# Designing a minibinder against an Amycolatopsis YbaB/EbfC protein

The target is a YbaB/EbfC family nucleoid-associated protein from Amycolatopsis: MTGYGERLAAIRASAADGGVTVVVDLHGALVDLRFERRALTRSPHELAELIRRLAAEAGTDALQQGQEVLGDLLPSGSAEQPEARSRHAEPDSLLPATWAT

The starting binder has 92 residues: SPEEEALEALKRLREELIDFLRKRFPNARIRIRPASATEVSFDLVREDGRSFFIAIASLPSGGQAILVFNNGALSAAPFERPEDFKRYISQQ

Co-folded model of the target and the binder:
């Protein structure tokens, strides 16, 4: 049962700068955050701005990964012909990534 | 060591916030994440599906920063006092 929905739900992208590392899913939602000590010399506002920028950068990478997954489905220059048998069925329920254990 | 003591202080603050959240949102799910060298964190999923990620890190000034993410987005300025976090999250 490894379909496009599961591949999309597994997408993670990261960005790092100034001692902060942010990891997001396909929706750009943060799934991990790490700080080195040097990140903590910033003011709270500067830290917040850096986190938002990194989440946006990682979100762009995540979307590019998603386009690659969907590119396997959509051959260039021809009518779309999805490969998955359940493509007209409901989207996989794994795709809002709002919670992880 | 001083680093271990600082991390344990962060874990104590995380426990304080979690104890508060369990009383305020008794039906919510809370998941404790593995601690890193510089921060502790947990997830809160309320019964209505609203999802929060809370991270706590030590500041060089000796205080703490409490960061609150709602559905993966930083939802407020970082809090330096636990009472400000508690007031904020109760109003969400």

The site includes a target strand, Val31 to Phe35, whose backbone is available for hydrogen bonding, and the loop residue Leu30 just before it. Alongside lies a helical, largely nonpolar surface that includes target Leu40, Pro44, Ala48 and Ile51.

All structures and binding changes here come from computer prediction, not measurement. Each design is compared with the parent, meaning the best design up to that point, and every substitution is in the binder.

## 1. Phe53→Glu

Is there a predicted binding penalty from Phe53→Glu?

Result: Yes, a penalty is predicted. In the parent, this strand residue rests against target Leu30 and Leu33, whereas the glutamate design cannot be placed reliably on the target. A charged carboxylate is probably a poor partner for two leucines. Phe53 stays.

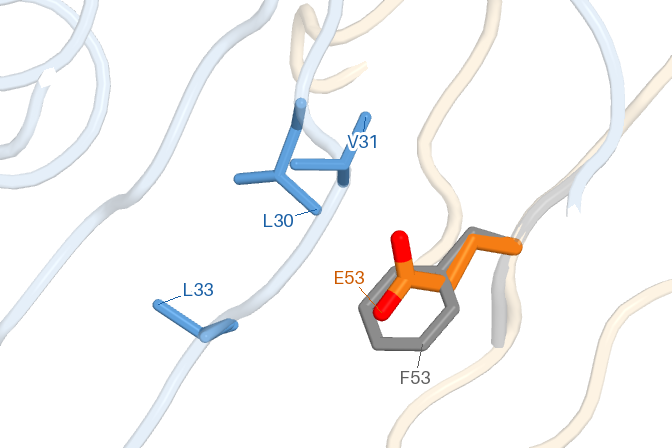
Phe53→Glu is overlaid on the parent's pose near target Leu30, Val31 and Leu33, with the old side chain gray, the new one orange and the target's residues blue. These views use one predicted model apiece and draw its polar contacts as dashes; a bond that most other predictions lack is treated as absent in the text.

## 2. Glu39→Gln

Does Glu39→Gln favour or disfavour modelled binding?

Result: It strongly favours modelled binding. The glutamate, on the binder's second strand, lies against target Arg34 and Phe35 and hydrogen-bonds to the Phe35 backbone. Glutamine keeps both Phe35 interactions and adds a bond to the backbone of target Leu33, while binder Thr38 gains contact with target Leu40. An amide can donate hydrogen bonds as well as accept them, which probably suits this strand better than a carboxylate does. This design becomes the parent.

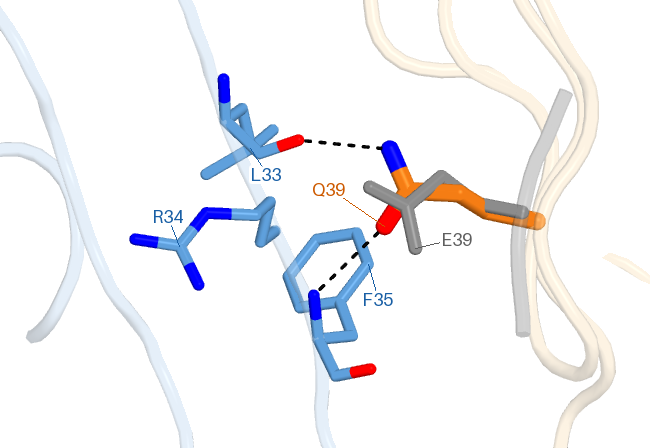
Glu39→Gln is shown beside target Leu33, Arg34 and Phe35.

## 3. Pro78→Leu

What happens to predicted affinity when Pro78→Leu is introduced?

Result: Predicted affinity falls sharply. The proline, in the binder's fifth strand, sits against target Pro44 and Ala48; with leucine, the binding arrangement becomes uncertain. The compact ring may fit where a longer side chain cannot, or it may hold the local backbone in shape. Pro78 is retained.

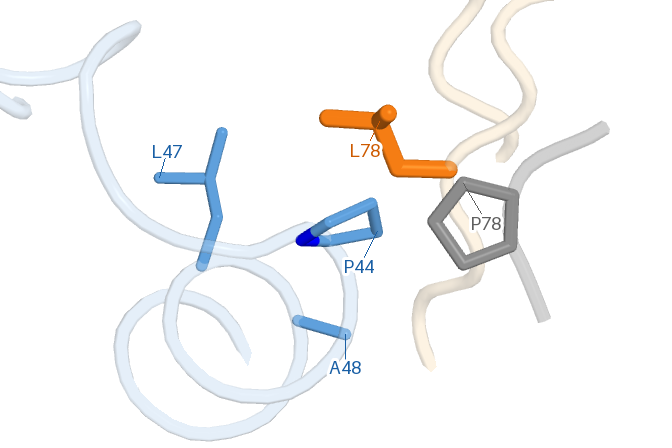
Pro78→Leu appears with target Pro44, Leu47 and Ala48.

## 4. Glu80→Ala

True or false: Glu80→Ala would boost computed affinity?

Result: False; computed affinity goes down. The loop glutamate touches target Pro44, but alanine makes no consistent contact. Binder Thr38 also loses target Arg37 and Leu40, and binder Leu59 loses target Pro44, suggesting that the shorter side chain lets the binder shift. The parent is unchanged.

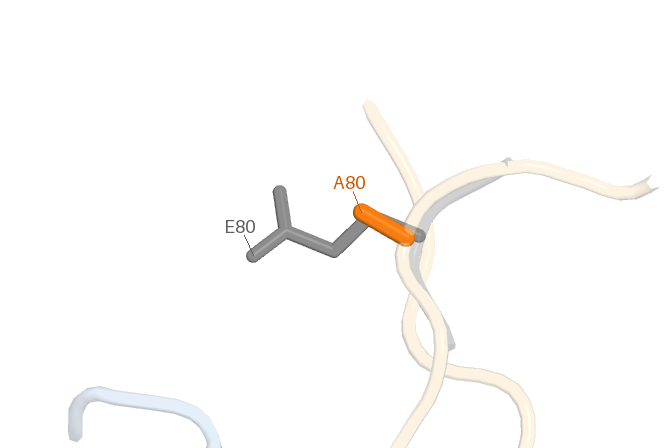
Glu80→Ala is shown with the parent overlaid on the new pose and no target residue near enough to draw.

## 5. Gln39→Ala

Does Gln39→Ala carry any predicted cost to binding?

Result: Yes, the predicted cost is large. Alanine still touches target Phe35, but the hydrogen bonds to the backbone of target Leu33 and Phe35 disappear. This points to those bonds as glutamine's main contribution, since a methyl group cannot replace them. Gln39 stays.

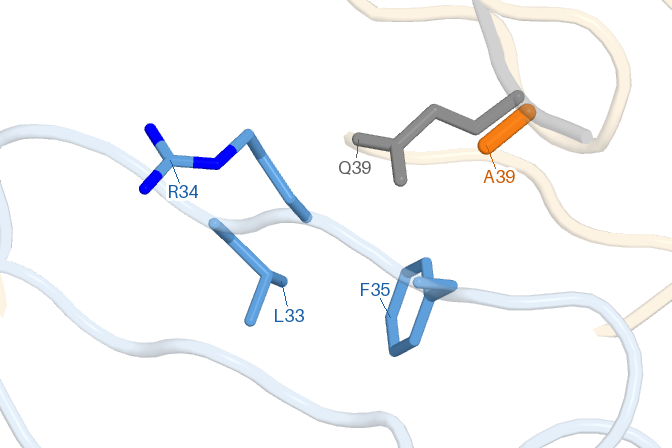
Gln39→Ala is drawn with target Leu33, Arg34 and Phe35.

## 6. Glu3→Gln

Is Glu3→Gln expected to help or hinder binding?

Result: It is expected to hinder binding. Glu3, in the binder's first helix, forms a salt bridge with target Arg37, which glutamine only grazes. The swap that helps at binder position 39 thus hurts here, probably because an arginine partner rewards negative charge. Glu3 is kept.

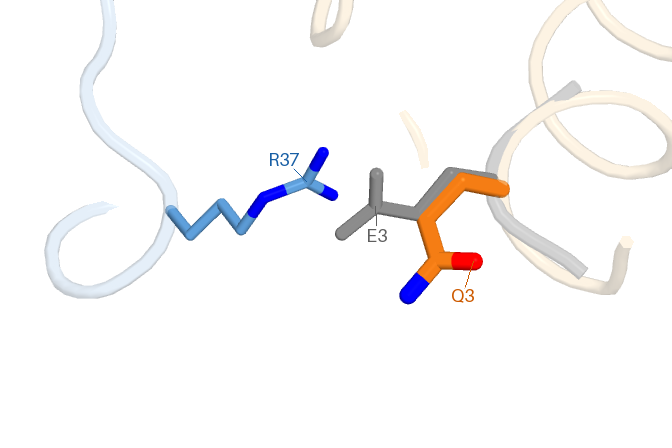
Glu3→Gln is shown near target Arg37.

## 7. Glu80→Ile

How does modelled affinity respond to Glu80→Ile?

Result: Modelled affinity drops steeply. The parent's glutamate meets target Pro44, while the isoleucine design has no dependable placement. Since alanine also does worse, this loop position may prefer a flexible, polar side chain, though the contacts do not establish why. Glu80 remains.

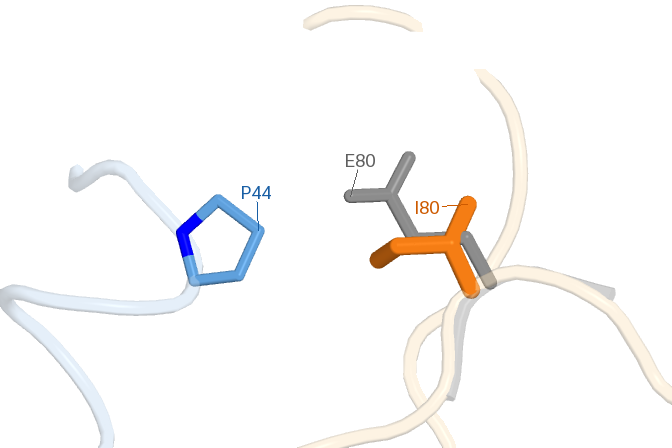
Glu80→Ile appears beside target Pro44.

## 8. Gln39→Trp

True or false: Gln39→Trp would raise predicted affinity?

Result: False; predicted affinity goes far down. Glutamine bonds to the backbone of target Leu33 and Phe35, but with tryptophan the complex cannot be modelled with confidence. The bulky indole probably cannot reproduce the amide's paired donor and acceptor. The parent keeps Gln39.

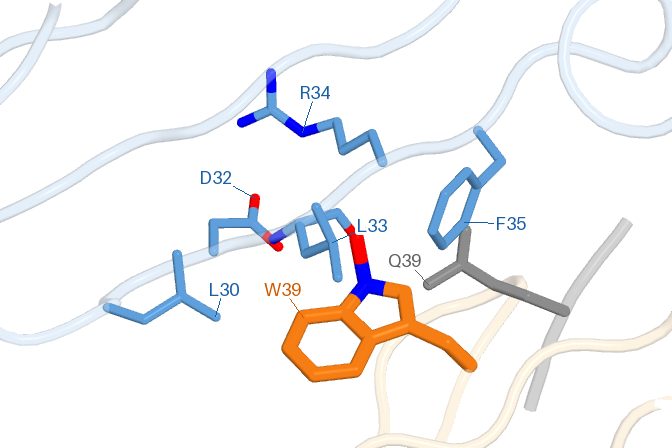
Gln39→Trp is shown with target Leu30 and Asp32 through Phe35.

## 9. Leu59→Phe

Any computed binding penalty from Leu59→Phe?

Result: None; it brings a computed gain. Leucine, on the binder's third strand, reaches only target Pro44. Phenylalanine keeps that contact and extends to target Leu40, Arg42 and Leu47, although binder Pro60 loses target Thr41. The broad ring appears to fill this mostly nonpolar patch more completely. This design becomes the parent.

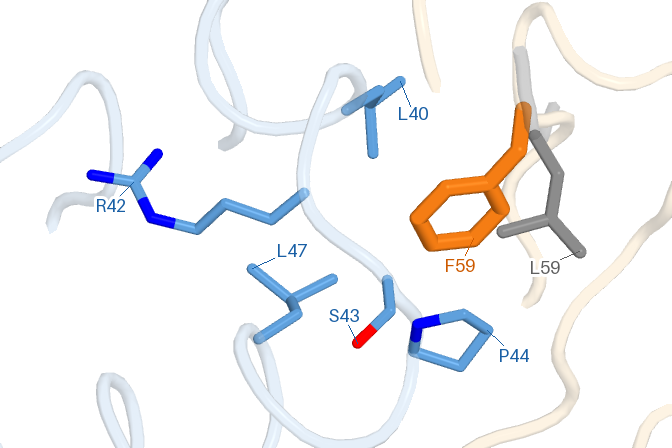
Leu59→Phe is drawn among target Leu40, Arg42, Ser43, Pro44 and Leu47.

## 10. Glu47→Ala and Ser75→Thr

Do Glu47→Ala and Ser75→Thr together favour or disfavour predicted binding?

Result: The pair favours predicted binding. Binder position 47, in a loop, has no lasting contact with the target before or after. On the fifth strand, Ser75 has none either, and threonine merely brushes target Arg52. These contacts do not explain the gain, and neither substitution can be credited alone. Both are carried forward.

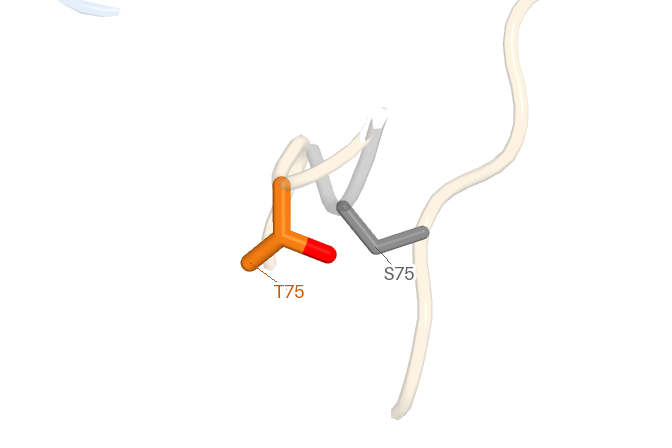
Ser75→Thr is shown with no target residue close enough to draw.

## 11. Phe59→Leu

What happens to computed affinity when Phe59→Leu is introduced?

Result: Computed affinity falls a long way. The ring lies against target Leu40, Arg42, Pro44 and Leu47, whereas the restored leucine only skims Leu40 and Pro44. Binder Pro60 and Glu80 pick up target Thr41 and Pro44 respectively, but binder Phe53 loses target Leu33. The reversal supports the value of the aromatic ring, which stays.

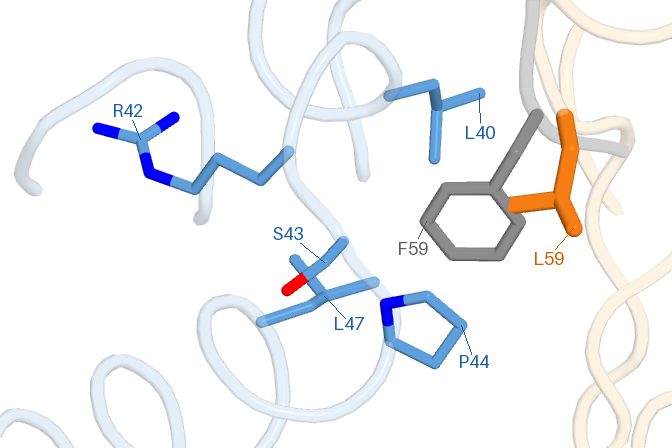
Phe59→Leu appears with target Leu40, Arg42, Ser43, Pro44 and Leu47.

## 12. Phe59→Ala

True or false: Phe59→Ala would strengthen modelled binding?

Result: False; modelled binding weakens greatly. Of the ring's contacts, alanine keeps just a faint touch on target Leu40. Binder Pro60 gains target Thr41, but binder Phe53 loses target Leu33, and binder Leu74 loses its backbone hydrogen bond to target Arg52. Both smaller residues tried at position 59 seem to leave the patch underfilled. Phe59 is retained.

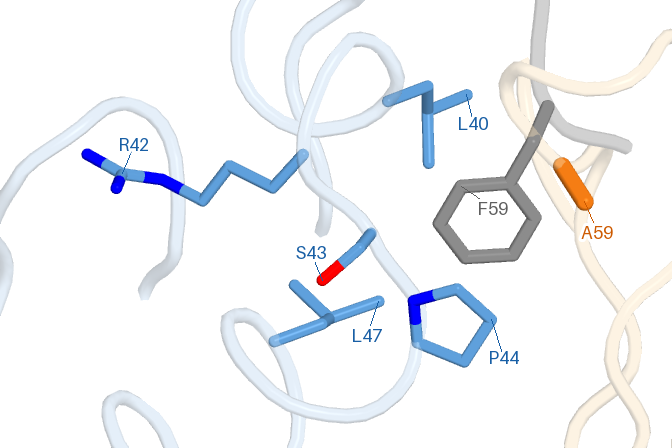
Phe59→Ala is shown near target Leu40, Arg42, Ser43, Pro44 and Leu47.

## 13. Ala65→Ile

Is a binding penalty expected from Ala65→Ile?

Result: Yes, a penalty is expected. Either residue contacts target Pro44 from the binder's fourth strand, so the differences lie elsewhere. Some contacts appear, including binder Leu67 with target Ile51, but binder Thr38, Phe53 and Phe59 lose target Leu40, Leu33 and Arg42 respectively. The extra bulk may nudge the binder into a less favourable fit. Ala65 stays.

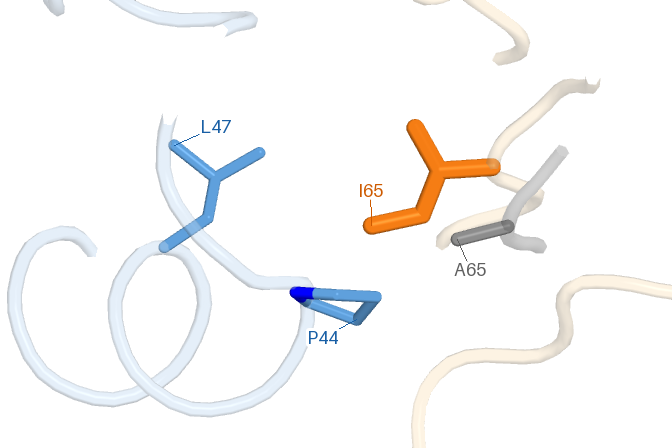
Ala65→Ile is drawn beside target Pro44 and Leu47.

## 14. Leu74→Gly

Does Leu74→Gly work for or against predicted binding?

Result: It works in favour of predicted binding. The leucine, on the fifth strand, contacts target Ala48, Ile51 and Arg52 and makes a backbone hydrogen bond to Arg52; glycine hardly reaches that arginine. Elsewhere, binder Leu67 gains target Leu47 and Ala48, and binder Phe53 gains target Asp32. Binder Arg33 loses its salt bridge to target Asp32, while binder Phe59 and Phe69 lose target Arg42 and Leu33 respectively.

Removing the side chain may let the neighbouring strand settle against the target helix, but such mixed changes leave the cause uncertain. This design becomes the parent.

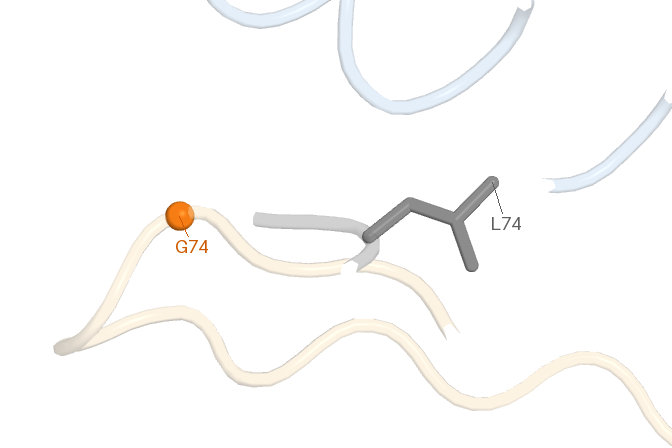
Leu74→Gly is shown with the parent overlaid on the new pose and no target residue within drawing range.

## 15. Val45→Thr

What becomes of predicted affinity with Val45→Thr?

Result: Predicted affinity holds about steady. Neither residue makes a persistent target contact from this spot on the second strand, and their similar branched shapes probably make the swap easy to tolerate. The parent keeps Val45.

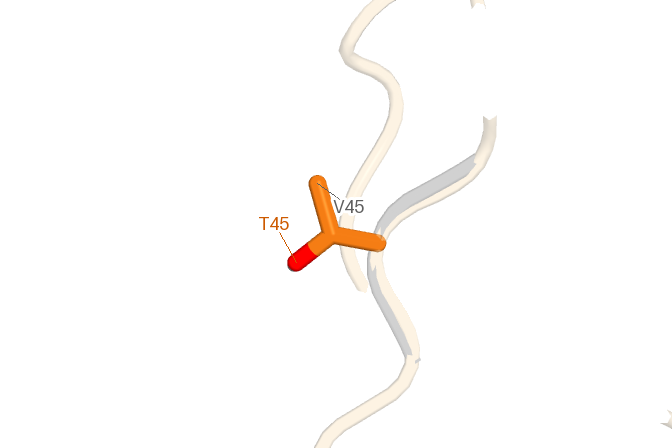
Val45→Thr appears with no target residue near enough to include.

## 16. Asn71→Val and Gly74→Tyr

True or false: Asn71→Val with Gly74→Tyr would boost computed affinity?

Result: False; computed affinity drops sharply. In the binder's loop, valine keeps asparagine's contact with target Ala29 but loses its hydrogen bond to the backbone of target Leu30. Tyrosine reaches target Ala55, Ala56 and Trp99, where glycine only grazes Arg52. Binder Arg33 gains a bond to the target Leu30 backbone, but binder Gln39 loses its bond to target Phe35, and binder Phe53 and Ala57 lose target Asp32 and Leu40 respectively.

The missing amide, the added bulk or both could be responsible. Neither substitution is kept.

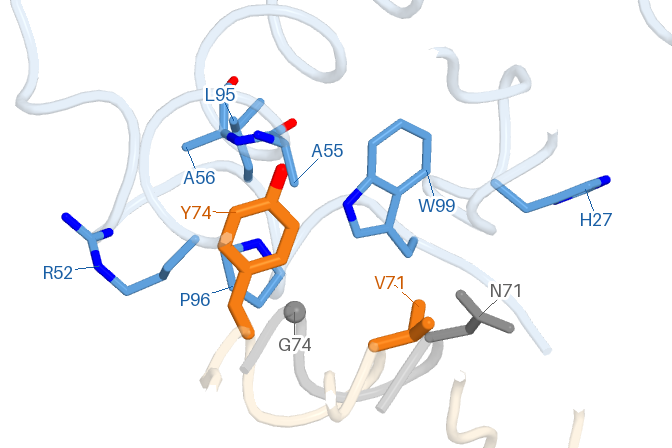
Asn71→Val and Gly74→Tyr are shown with target residues including His27, Arg52, Ala55, Ala56 and Trp99.

## What does this target want from a binder?

The best design overall is design 14: SPEEEALEALKRLREELIDFLRKRFPNARIRIRPASATQVSFDLVRADGRSFFIAIASFPSGGQAILVFNNGAGTAAPFERPEDFKRYISQQ

It carries Glu39→Gln, Glu47→Ala, Leu59→Phe, Leu74→Gly and Ser75→Thr. It is predicted to bind far better than the starting binder, and its interface is modelled with confidence.

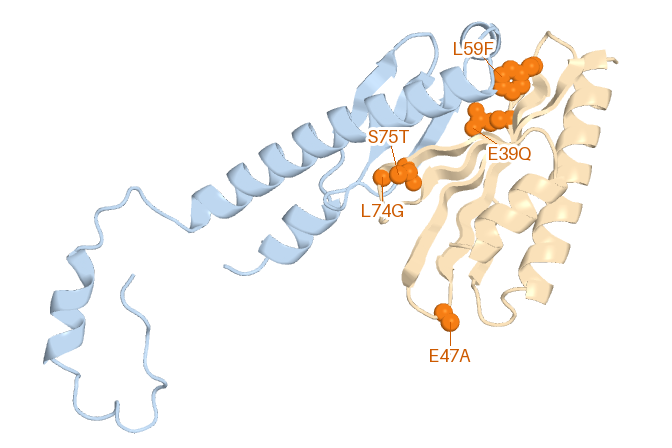
The final complex has the target in pale blue and the binder in pale orange, with side chains that differ from the start as orange spheres.

Along the target strand and the loop before it, the predictions favour hydrogen bonds to the backbone. Binder Gln39 bonds to target Leu33 and Phe35 and does far better than glutamate, alanine or tryptophan. Binder Arg33, Thr38 and Asn71 also bond to the target backbone, though none is tested alone.

On the nonpolar surface, the predictions favour aromatic rings at binder position 53, against target Leu30 and Leu33, and at position 59, against target Leu40, Pro44 and Leu47. Binder Ala57, Leu67, Phe69 and Ala76 add further packing. Compact residues are preferred nearby, namely binder Ala65 and Pro78 beside target Pro44, and glycine over leucine at position 74. Glutamate is favoured at binder position 3, where it can pair with target Arg37, and at position 80.

The predictions argue against putting a negative charge at binder position 53, shrinking Phe59, replacing the Gln39 amide, neutralising Glu3, making Glu80 nonpolar, or adding bulk at positions 65 and 78.